# Design review: an antibody Fv against a gamma-butyrobetaine hydroxylase-like protein

The target is a gamma-butyrobetaine hydroxylase-like N-terminal domain-containing protein from the Bacteroidota/Chlorobiota group.

Target sequence: MEPIEITKIDGDKLKITWLDGFVSVISLKDLRDNCPCASCQGEQVGFKKFEPLKLDVIKPGTYEIDSIEPVGNYAIQIIWKDGHDTGIYSFEYLRQVMEKFGTKI

Starting Fv, numbered sequentially along each chain: VH: QVQLVQSGAEVKKPGASVKVSCKASGYTFTSYVINWVRQATGQGLEWMGWIDAKTGRTGYAQKFQGRVTMTRNTSISTAYMELSSLRSEDTAVYYCARPRIWFNIQAMPYWGQGTTVTVSS VL: QSVLTQPPSVSAAPGQKVTISCSGSSSNIGVFSVSWYQQLPGTAPKLLIYDDNERESGIPDRFSGSKSGTSATLGITGLQTGDEADYYCGTGEVGETRSVVFGGGTKLTVL

Co-folded model of the target and the binder:
């Protein structure tokens, strides 16, 4: 299933509407904290999970979106104002994040 | 400076086909869909479909499924809409339009100038 | 019949306020954002409002949009004779692929 509307609301949230009519709103913080890139997730396979809870310094713009760009027909790239641009959210993964961490409407 | 420039007016007989072109400039053509919308004289806007400029995928309004074909040529940044088996009720102005952002296709700030297609016997 | 219902016409005097309604359903306005267009005679439609209530660049703040449930409203204050035009709402529709639906249009007459 694919996203068909992505709207920034209240300055700190994204509302995402999907082709099947599912609608959810997520904070930019939760969206950033679930960035799928290797540096944000801490590469691991089959081990005891651990959460990357310790952010030593939060740069200005860490939770502010600069742009959202398509990646093929299966993902989006979110470019953050702190310069982070390695997060490629597949539509499948984005849906999971929105279902788990977003507020359904 | 996004600009959509359409081909000129067409006069067609019933049963013929028409192909309207829409040349895009001022942006990366393959990053957006192109919508096609028509409007008969004194009537409202009628959405016909979209084409994804990058992939060539299309989505057509059910009313036009089977009669409309949308294509594009990425090397010249041009989208096309072809409507076959023309009837008098297909007489309209045909517009191409680009959405504000690639994934939300219904908010369209950029429109071509329109192409008048007249179908008469 | 258009999927979204708009009044065929509205009128008001210069300087007054007018509202134009757009009524849809849970499969369109109830789920997707609404856009509003102005069409002056002989011209292509011009986007006024997107995302229910956001003004497109260059649109004065006397134009406003709102949405409640399955209905949307365009408001125009301080009417000018140059606002005389046709106005259309548009939104998406739930389905197998992305699609657009428009209202039937509203002719605004400024007396």
């Amino acid at each position: 299933m694919e996203p068909i509307e992505i709207t920034k609301i209240d300055g700190d949230k994204l509302k995402i509407t999907w082709l099947d009519g599912f609608v959810s709103v997520i904070s930019l913080k939760d969206l950033r904290d679930n960035c799928p890139c290797a540096s944000c997730q801490g590469e691991q396979v089959g081990f005891k999970k651990f959460e990357p809870l310790k952010l030593d310094v939060i740069k200005p713009g860490t939770y502010e979106i600069d742009s959202i760009e398509p990646v093929g027909n299966y993902a989006i790239q979110i470019i953050w104002k702190d310069g982070h641009d390695t997060g490629i959210y597949s539509f499948e993964y984005l849906r999971q994040v929105m279902e788990k961490f977003g507020t359904k409407i | 400076q996004v600009q959509l420039v359409q081909s000129g007016a067409e006069v067609k007989k019933p049963g013929a086909s028409v192909k309207v072109s829409c040349k895009a400039s001022g942006y990366t053509f393959t990053s957006y869909v192109i919508n096609w919308v028509r409007q008969a004289t004194g009537q409202g806007l009628e959405w016909m479909g979209w084409i994804d400029a990058k992939t060539g995928r299309t989505g057509y309004a059910q009313k036009f499924q089977g009669r409309v074909t949308m294509t594009r040529n990425t090397s010249i940044s041009t989208a096309y809409m072809e409507l076959s088996s023309l009837r008098s009720e297909d007489t309209a102005v045909y517009y191409c339009a680009r959405p504000r952002i690639w994934f939300n296709i219904q908010a369209m700030p950029y429109w071509g100038q329109g192409t008048t297609v007249t179908v008469s016997s | 019949q258009s999927v979204l219902t708009q009044p065929p016409s509205v009128s008001a005097a210069p300087g007054q306020k007018v509202t134009i309604s757009c009524s849809g359903s849970s499969s369109n306005i109830g789920v997707f954002s609404v856009s509003w267009y102005q069409q002056l005679p002989g011209t292509a439609p011009k986007l006024l409002i997107y995302d229910d209530n956001e003004r497109e660049s260059g649109i004065p703040d006397r134009f406003s949009g709102s949405k409640s449930g399955t209905s949307a409203t365009l408001g125009i204050t301080g009417l000018q004779t140059g606002d005389e035009a046709d106005y259309y709402c548009g939104t998406g529709e739930v389905g197998e692929t992305r699609s657009v639906v428009f209202g039937g249009g509203t002719k605004l007459t400024v007396l």

All structures and binding changes here are computed predictions, not laboratory measurements.

## VL S33R

Replacing a small serine in CDR-L1 with a long, positive arginine is predicted to bind worse than the starting design, which remains the template. Neither is placed reliably on the target, so contacts cannot explain the difference.

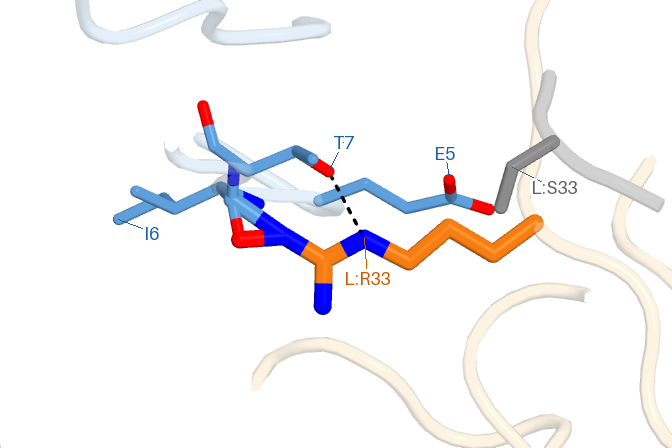
VL S33R beside target E5, I6 and T7, with the old side chain gray, the new one orange and target residues blue. Here and below, any dashes link polar atoms that lie close in one sampled model; a bond that most other predictions lack is treated as absent in the text.

## VH N104R

Arginine in place of this CDR-H3 asparagine is expected to give a weaker binder. The binding geometry stays uncertain, leaving the cause open, and the template keeps N104.

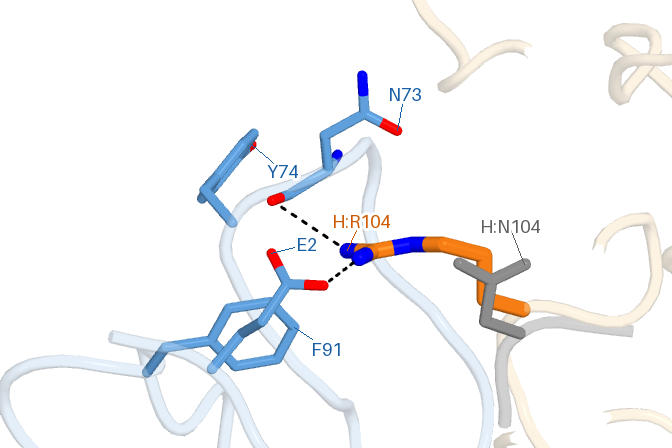
VH N104R near target E2, N73, Y74 and F91, with the old binder laid onto the new pose.

## VH Q106H

Changing glutamine to histidine in CDR-H3 is computed to be favorable. The Fv now takes a well-defined position, with H106 hydrogen bonding to E5 on a target strand. The rigid ring may present a donor to the carboxylate more consistently than flexible glutamine does. This variant becomes the template.

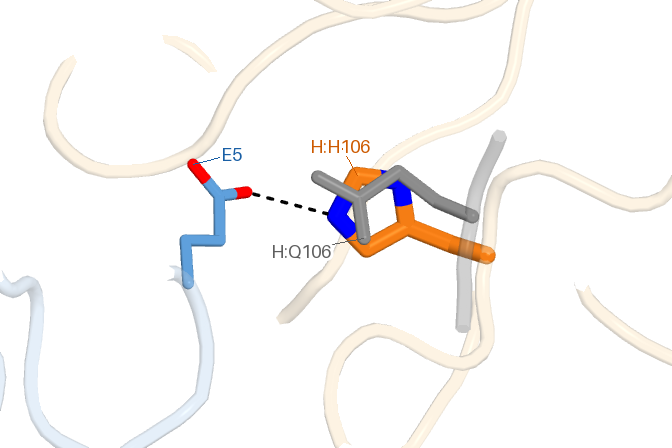
VH Q106H beside target E5.

## VH H106R

With arginine at the same position, the variant is predicted to bind far worse. Histidine's hydrogen bond to target E5 gives way to an unresolved interface. Arginine could pair with glutamate in principle, so shape and reach probably matter more here than charge. H106 stays.

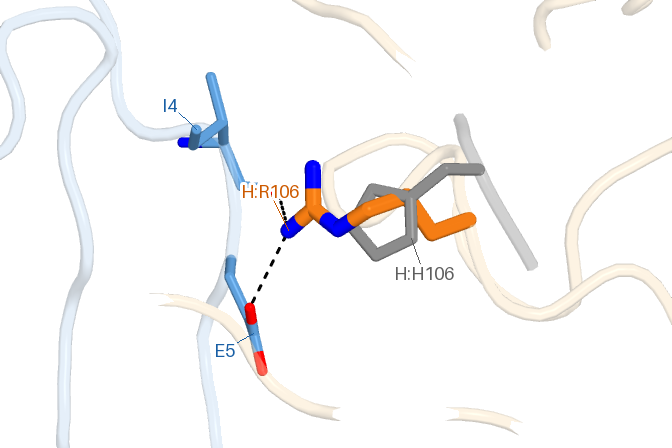
VH H106R with target I4 and E5.

## VL S33A

Trimming this CDR-L1 serine to alanine is computed to be unfavorable. In the template, S33 hydrogen bonds to target E5 through both its backbone and its side chain. Alanine lacks the hydroxyl, and the variant has no dependable placement, suggesting that the side-chain bond helps anchor the Fv.

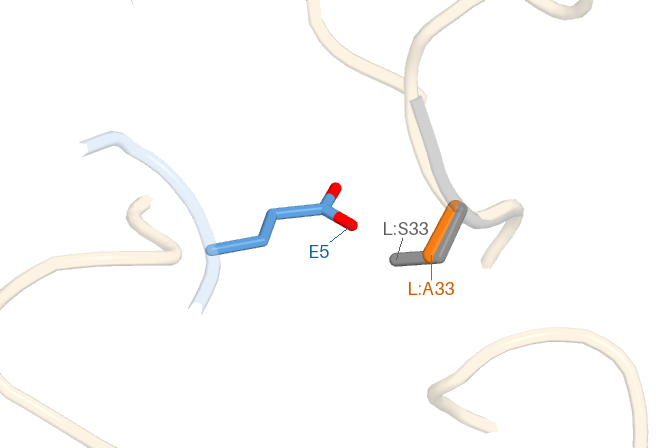
VL S33A beside target E5, with the variant laid onto the template's pose.

## VL R98Y

Tyrosine in place of this CDR-L3 arginine is expected to make a much weaker binder. R98 forms a salt bridge with target E2 and rests against target I4. A neutral ring cannot replace that charge pair and may fit poorly, although the variant's geometry is too uncertain to tell.

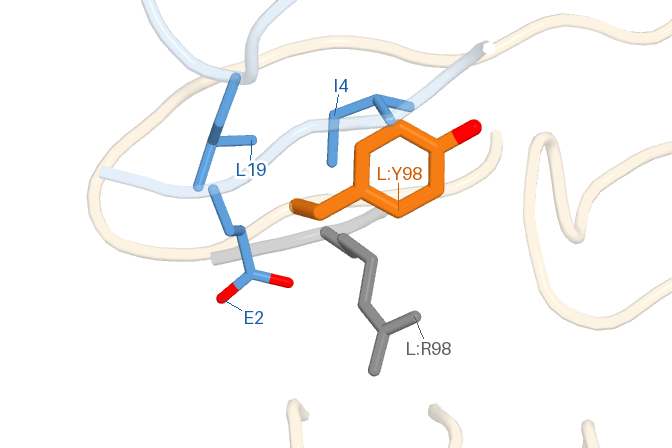
VL R98Y near target E2, I4 and L19, with the variant laid onto the template's pose.

## VL S33K

Lysine at position 33 of CDR-L1 is predicted to bind far worse. No clear arrangement replaces serine's hydrogen bonds to target E5, despite the complementary charge. Taken with arginine and alanine, this points to a need for a short side chain that can hydrogen bond.

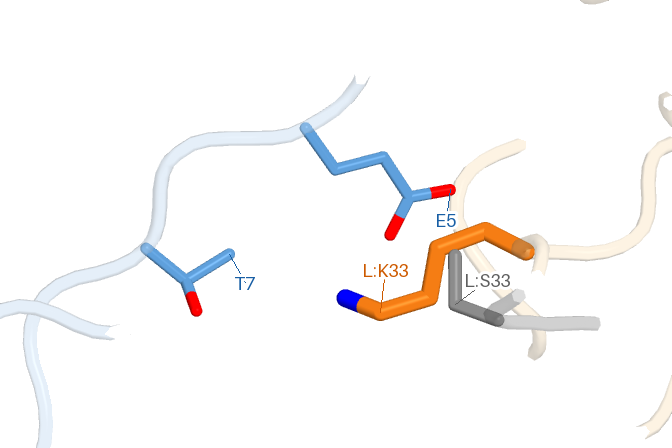
VL S33K with target E5 and T7.

## VL G95W

Swapping a CDR-L3 glycine for tryptophan is computed to be unfavorable. G95 only grazes target L19, and the variant cannot be positioned reliably. The large ring may crowd the loop, or the backbone may need glycine's freedom. The template is unchanged.

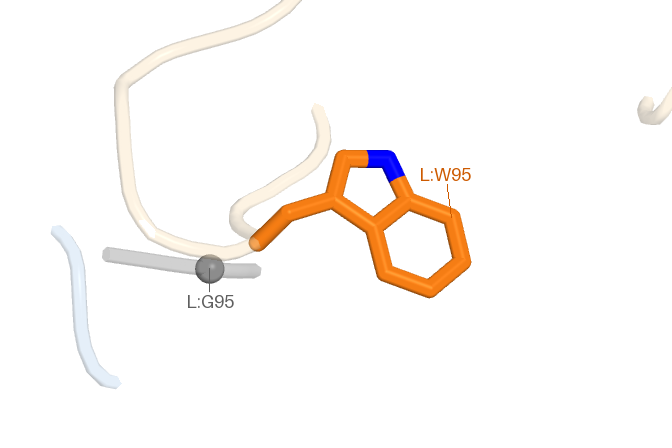
VL G95W laid onto the template's pose, with no target residue close enough to draw.

## VL F32K

Exchanging this CDR-L1 phenylalanine for lysine is expected to give a far weaker binder. F32 lies against target I4, E5 and T17, whereas the variant has no settled position. A long, charged side chain seems ill suited to this partly nonpolar strand surface, even beside a glutamate.

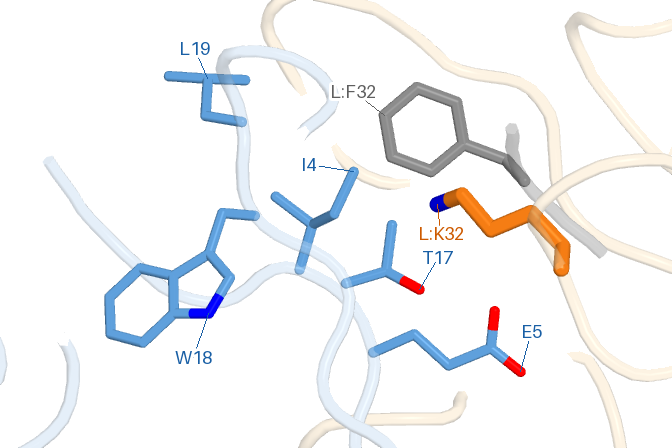
VL F32K with target I4, E5, T17, W18 and L19.

## VH W102Y

Reducing tryptophan to tyrosine in CDR-H3 is predicted to bind far better. W102 contacts target P70, I76 and F91, of which tyrosine keeps only P70. However, neighboring VH F103 gains contact with target P70 and I76, plus a backbone-to-backbone hydrogen bond with target I6.

The smaller ring plausibly lets F103 settle against these strands, outweighing the loss of the salt bridge between VL R98 and target E2. Y102 joins H106 in the template.

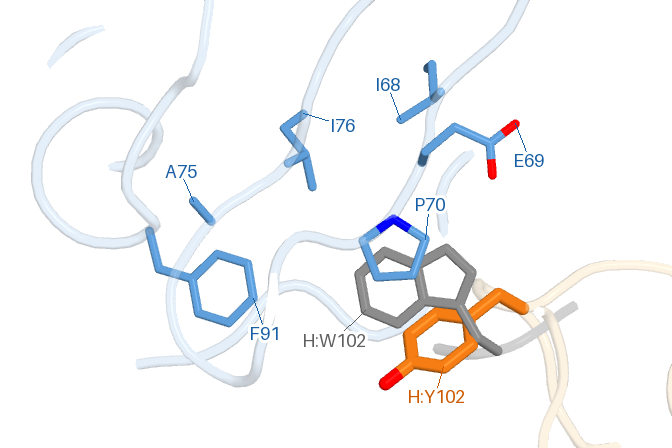
VH W102Y with target I68, E69, P70, A75, I76 and F91.

## VL D51Y

Tyrosine in place of this CDR-L2 aspartate is computed to be unfavorable. D51 only brushes target T7, while tyrosine sits more fully against it. The added contact does not explain the decline, though the ring may be awkward to accommodate. The edit is dropped.

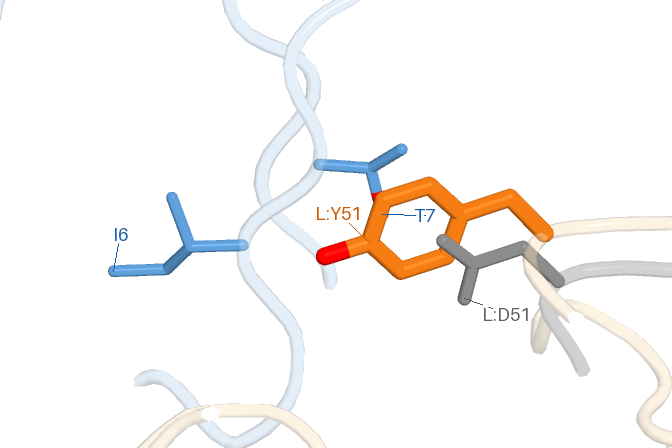
VL D51Y beside target I6 and T7.

## VL E96F

With phenylalanine replacing this CDR-L3 glutamate, predicted binding is about the same. Either residue makes only glancing contact with target L19, which suggests a peripheral position. The template keeps E96.

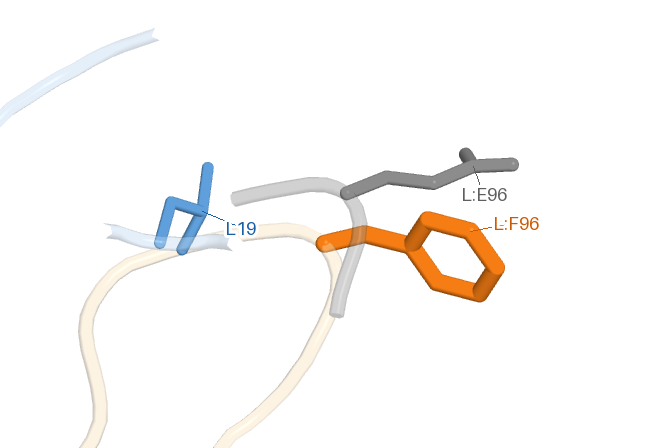
VL E96F beside target L19.

## VL F32N

Asparagine at position 32 of CDR-L1 is expected to make a stronger binder. It keeps phenylalanine's contact with target E5 but gives up I4 and T17.

CDR-H3 also shifts. VH N104 gains hydrogen bonds to the backbone of target I4 and I6, while VH F103 picks up target P3 and loses I68, P70 and its backbone bond to I6. The benefit may come from a compact, neutral residue beside E5, from this rearrangement, or both. N32 enters the template.

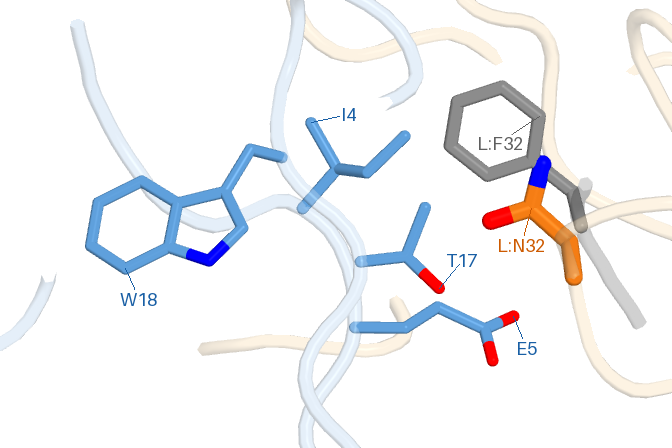
VL F32N with target I4, E5, T17 and W18.

## VL D51Q

Changing the CDR-L2 aspartate to glutamine is computed to be favorable. Both residues contact target T7, and the contact changes lie in CDR-H3. VH F103 leaves target P3 and recovers I68, P70 and the I6 backbone bond, while VH N104 loses its bonds to target I4 and I6.

Removing the charge is unlikely to be the whole explanation, since tyrosine is also neutral and fares worse on an earlier template. A flexible amide may simply fit better. Q51 is carried forward.

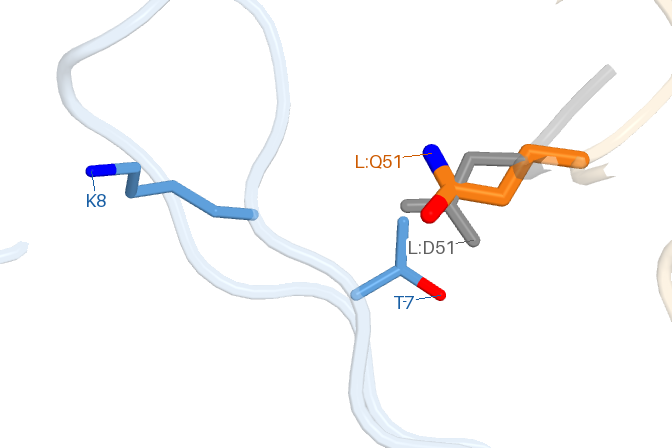
VL D51Q beside target T7 and K8.

## VL N32Y

Tyrosine at position 32 of CDR-L1 is predicted to bind far worse. It trades asparagine's contact with target E5 for I4 and T17, and hydrogen bonds to the backbone of target W18 and L19. VL V94 also reaches target D20, and VH N104 bonds to the target I6 backbone.

Meanwhile, VH F103 shifts toward target P3, losing I68, P70 and its I6 bond. A similar shift accompanies the favorable F32N edit, so it cannot explain the decline alone. Tyrosine's bulk may force a poorer overall fit.

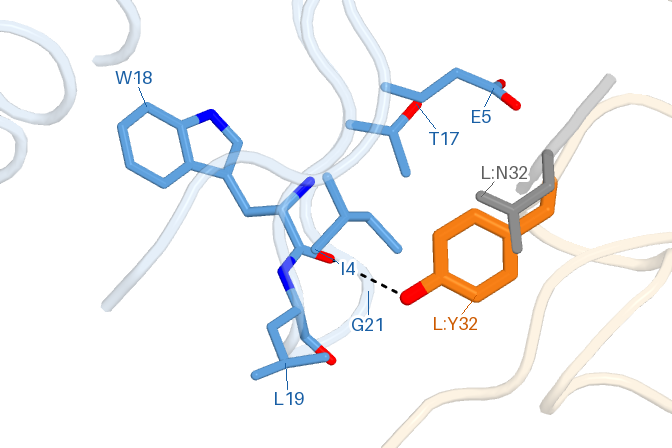
VL N32Y with target I4, E5, T17, W18, L19 and G21.

## VL N32T

Threonine at the same position is expected to bind about as well as the template. It touches target I4 and T17 instead of E5, which gains a hydrogen bond from VH N104. Small size and neutral polarity thus appear more important than any one contact. N32 stays.

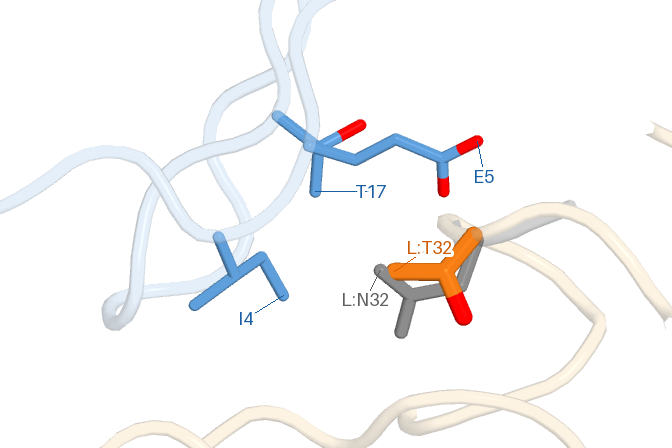
VL N32T with target I4, E5 and T17.

## VH F103W

Enlarging this CDR-H3 phenylalanine to tryptophan is computed to be strongly unfavorable. Tryptophan keeps contact with target I6, I68, P70 and I76 and adds P3 and E69, but loses the backbone hydrogen bond to I6. Elsewhere, VH R57 leaves target N73 and VL V94 meets target G21. The larger ring probably displaces the loop, despite touching more of the surface. F103 is retained.

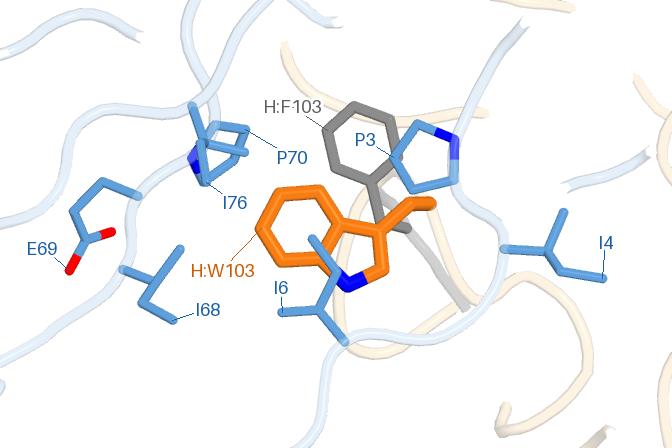
VH F103W with target P3, I4, I6, I68, E69, P70 and I76, with the old binder laid onto the new pose.

## VH W102Y and Q106H with VL F32N and D51Q

The best-ranked design carries these four edits. It has a confidently modelled interface and is predicted to bind far better than the start.

Final sequence: VH: QVQLVQSGAEVKKPGASVKVSCKASGYTFTSYVINWVRQATGQGLEWMGWIDAKTGRTGYAQKFQGRVTMTRNTSISTAYMELSSLRSEDTAVYYCARPRIYFNIHAMPYWGQGTTVTVSS VL: QSVLTQPPSVSAAPGQKVTISCSGSSSNIGVNSVSWYQQLPGTAPKLLIYQDNERESGIPDRFSGSKSGTSATLGITGLQTGDEADYYCGTGEVGETRSVVFGGGTKLTVL

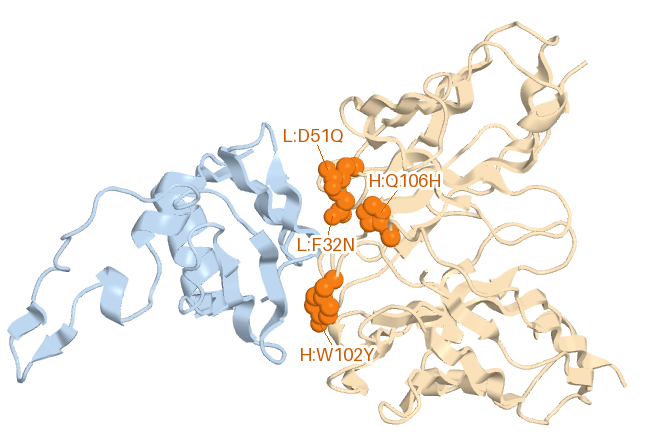
The final complex, with the target pale blue, the binder pale orange and side chains that differ from the start as orange spheres.

## What the predictions favor

On the hydrophobic patch of target I6, I68, P70 and I76, the predictions favor phenylalanine at VH 103, with its backbone bonded to I6, and tyrosine beside it at VH 102.

Target E5 is best served by compact hydrogen-bond donors: histidine at VH 106 and serine at VL 33, next to a small, neutral asparagine or threonine at VL 32. Positive charge belongs at target E2, which forms salt bridges with VH R57 and VL R98 in the final model.

Around this core, glutamine is preferred at VL 51 against target T7, and glycine at VL 95, whose backbone bonds to target L19. VL V31 contacts target T17 and V23, though no variant tests it.

The predictions argue against tryptophan at VH 102, VH 103 or VL 95, aromatic rings at VL 32, 51 or 98, and lysine or arginine around target E5. On this surface, a side chain of the right size appears to count for more than extra contact or complementary charge.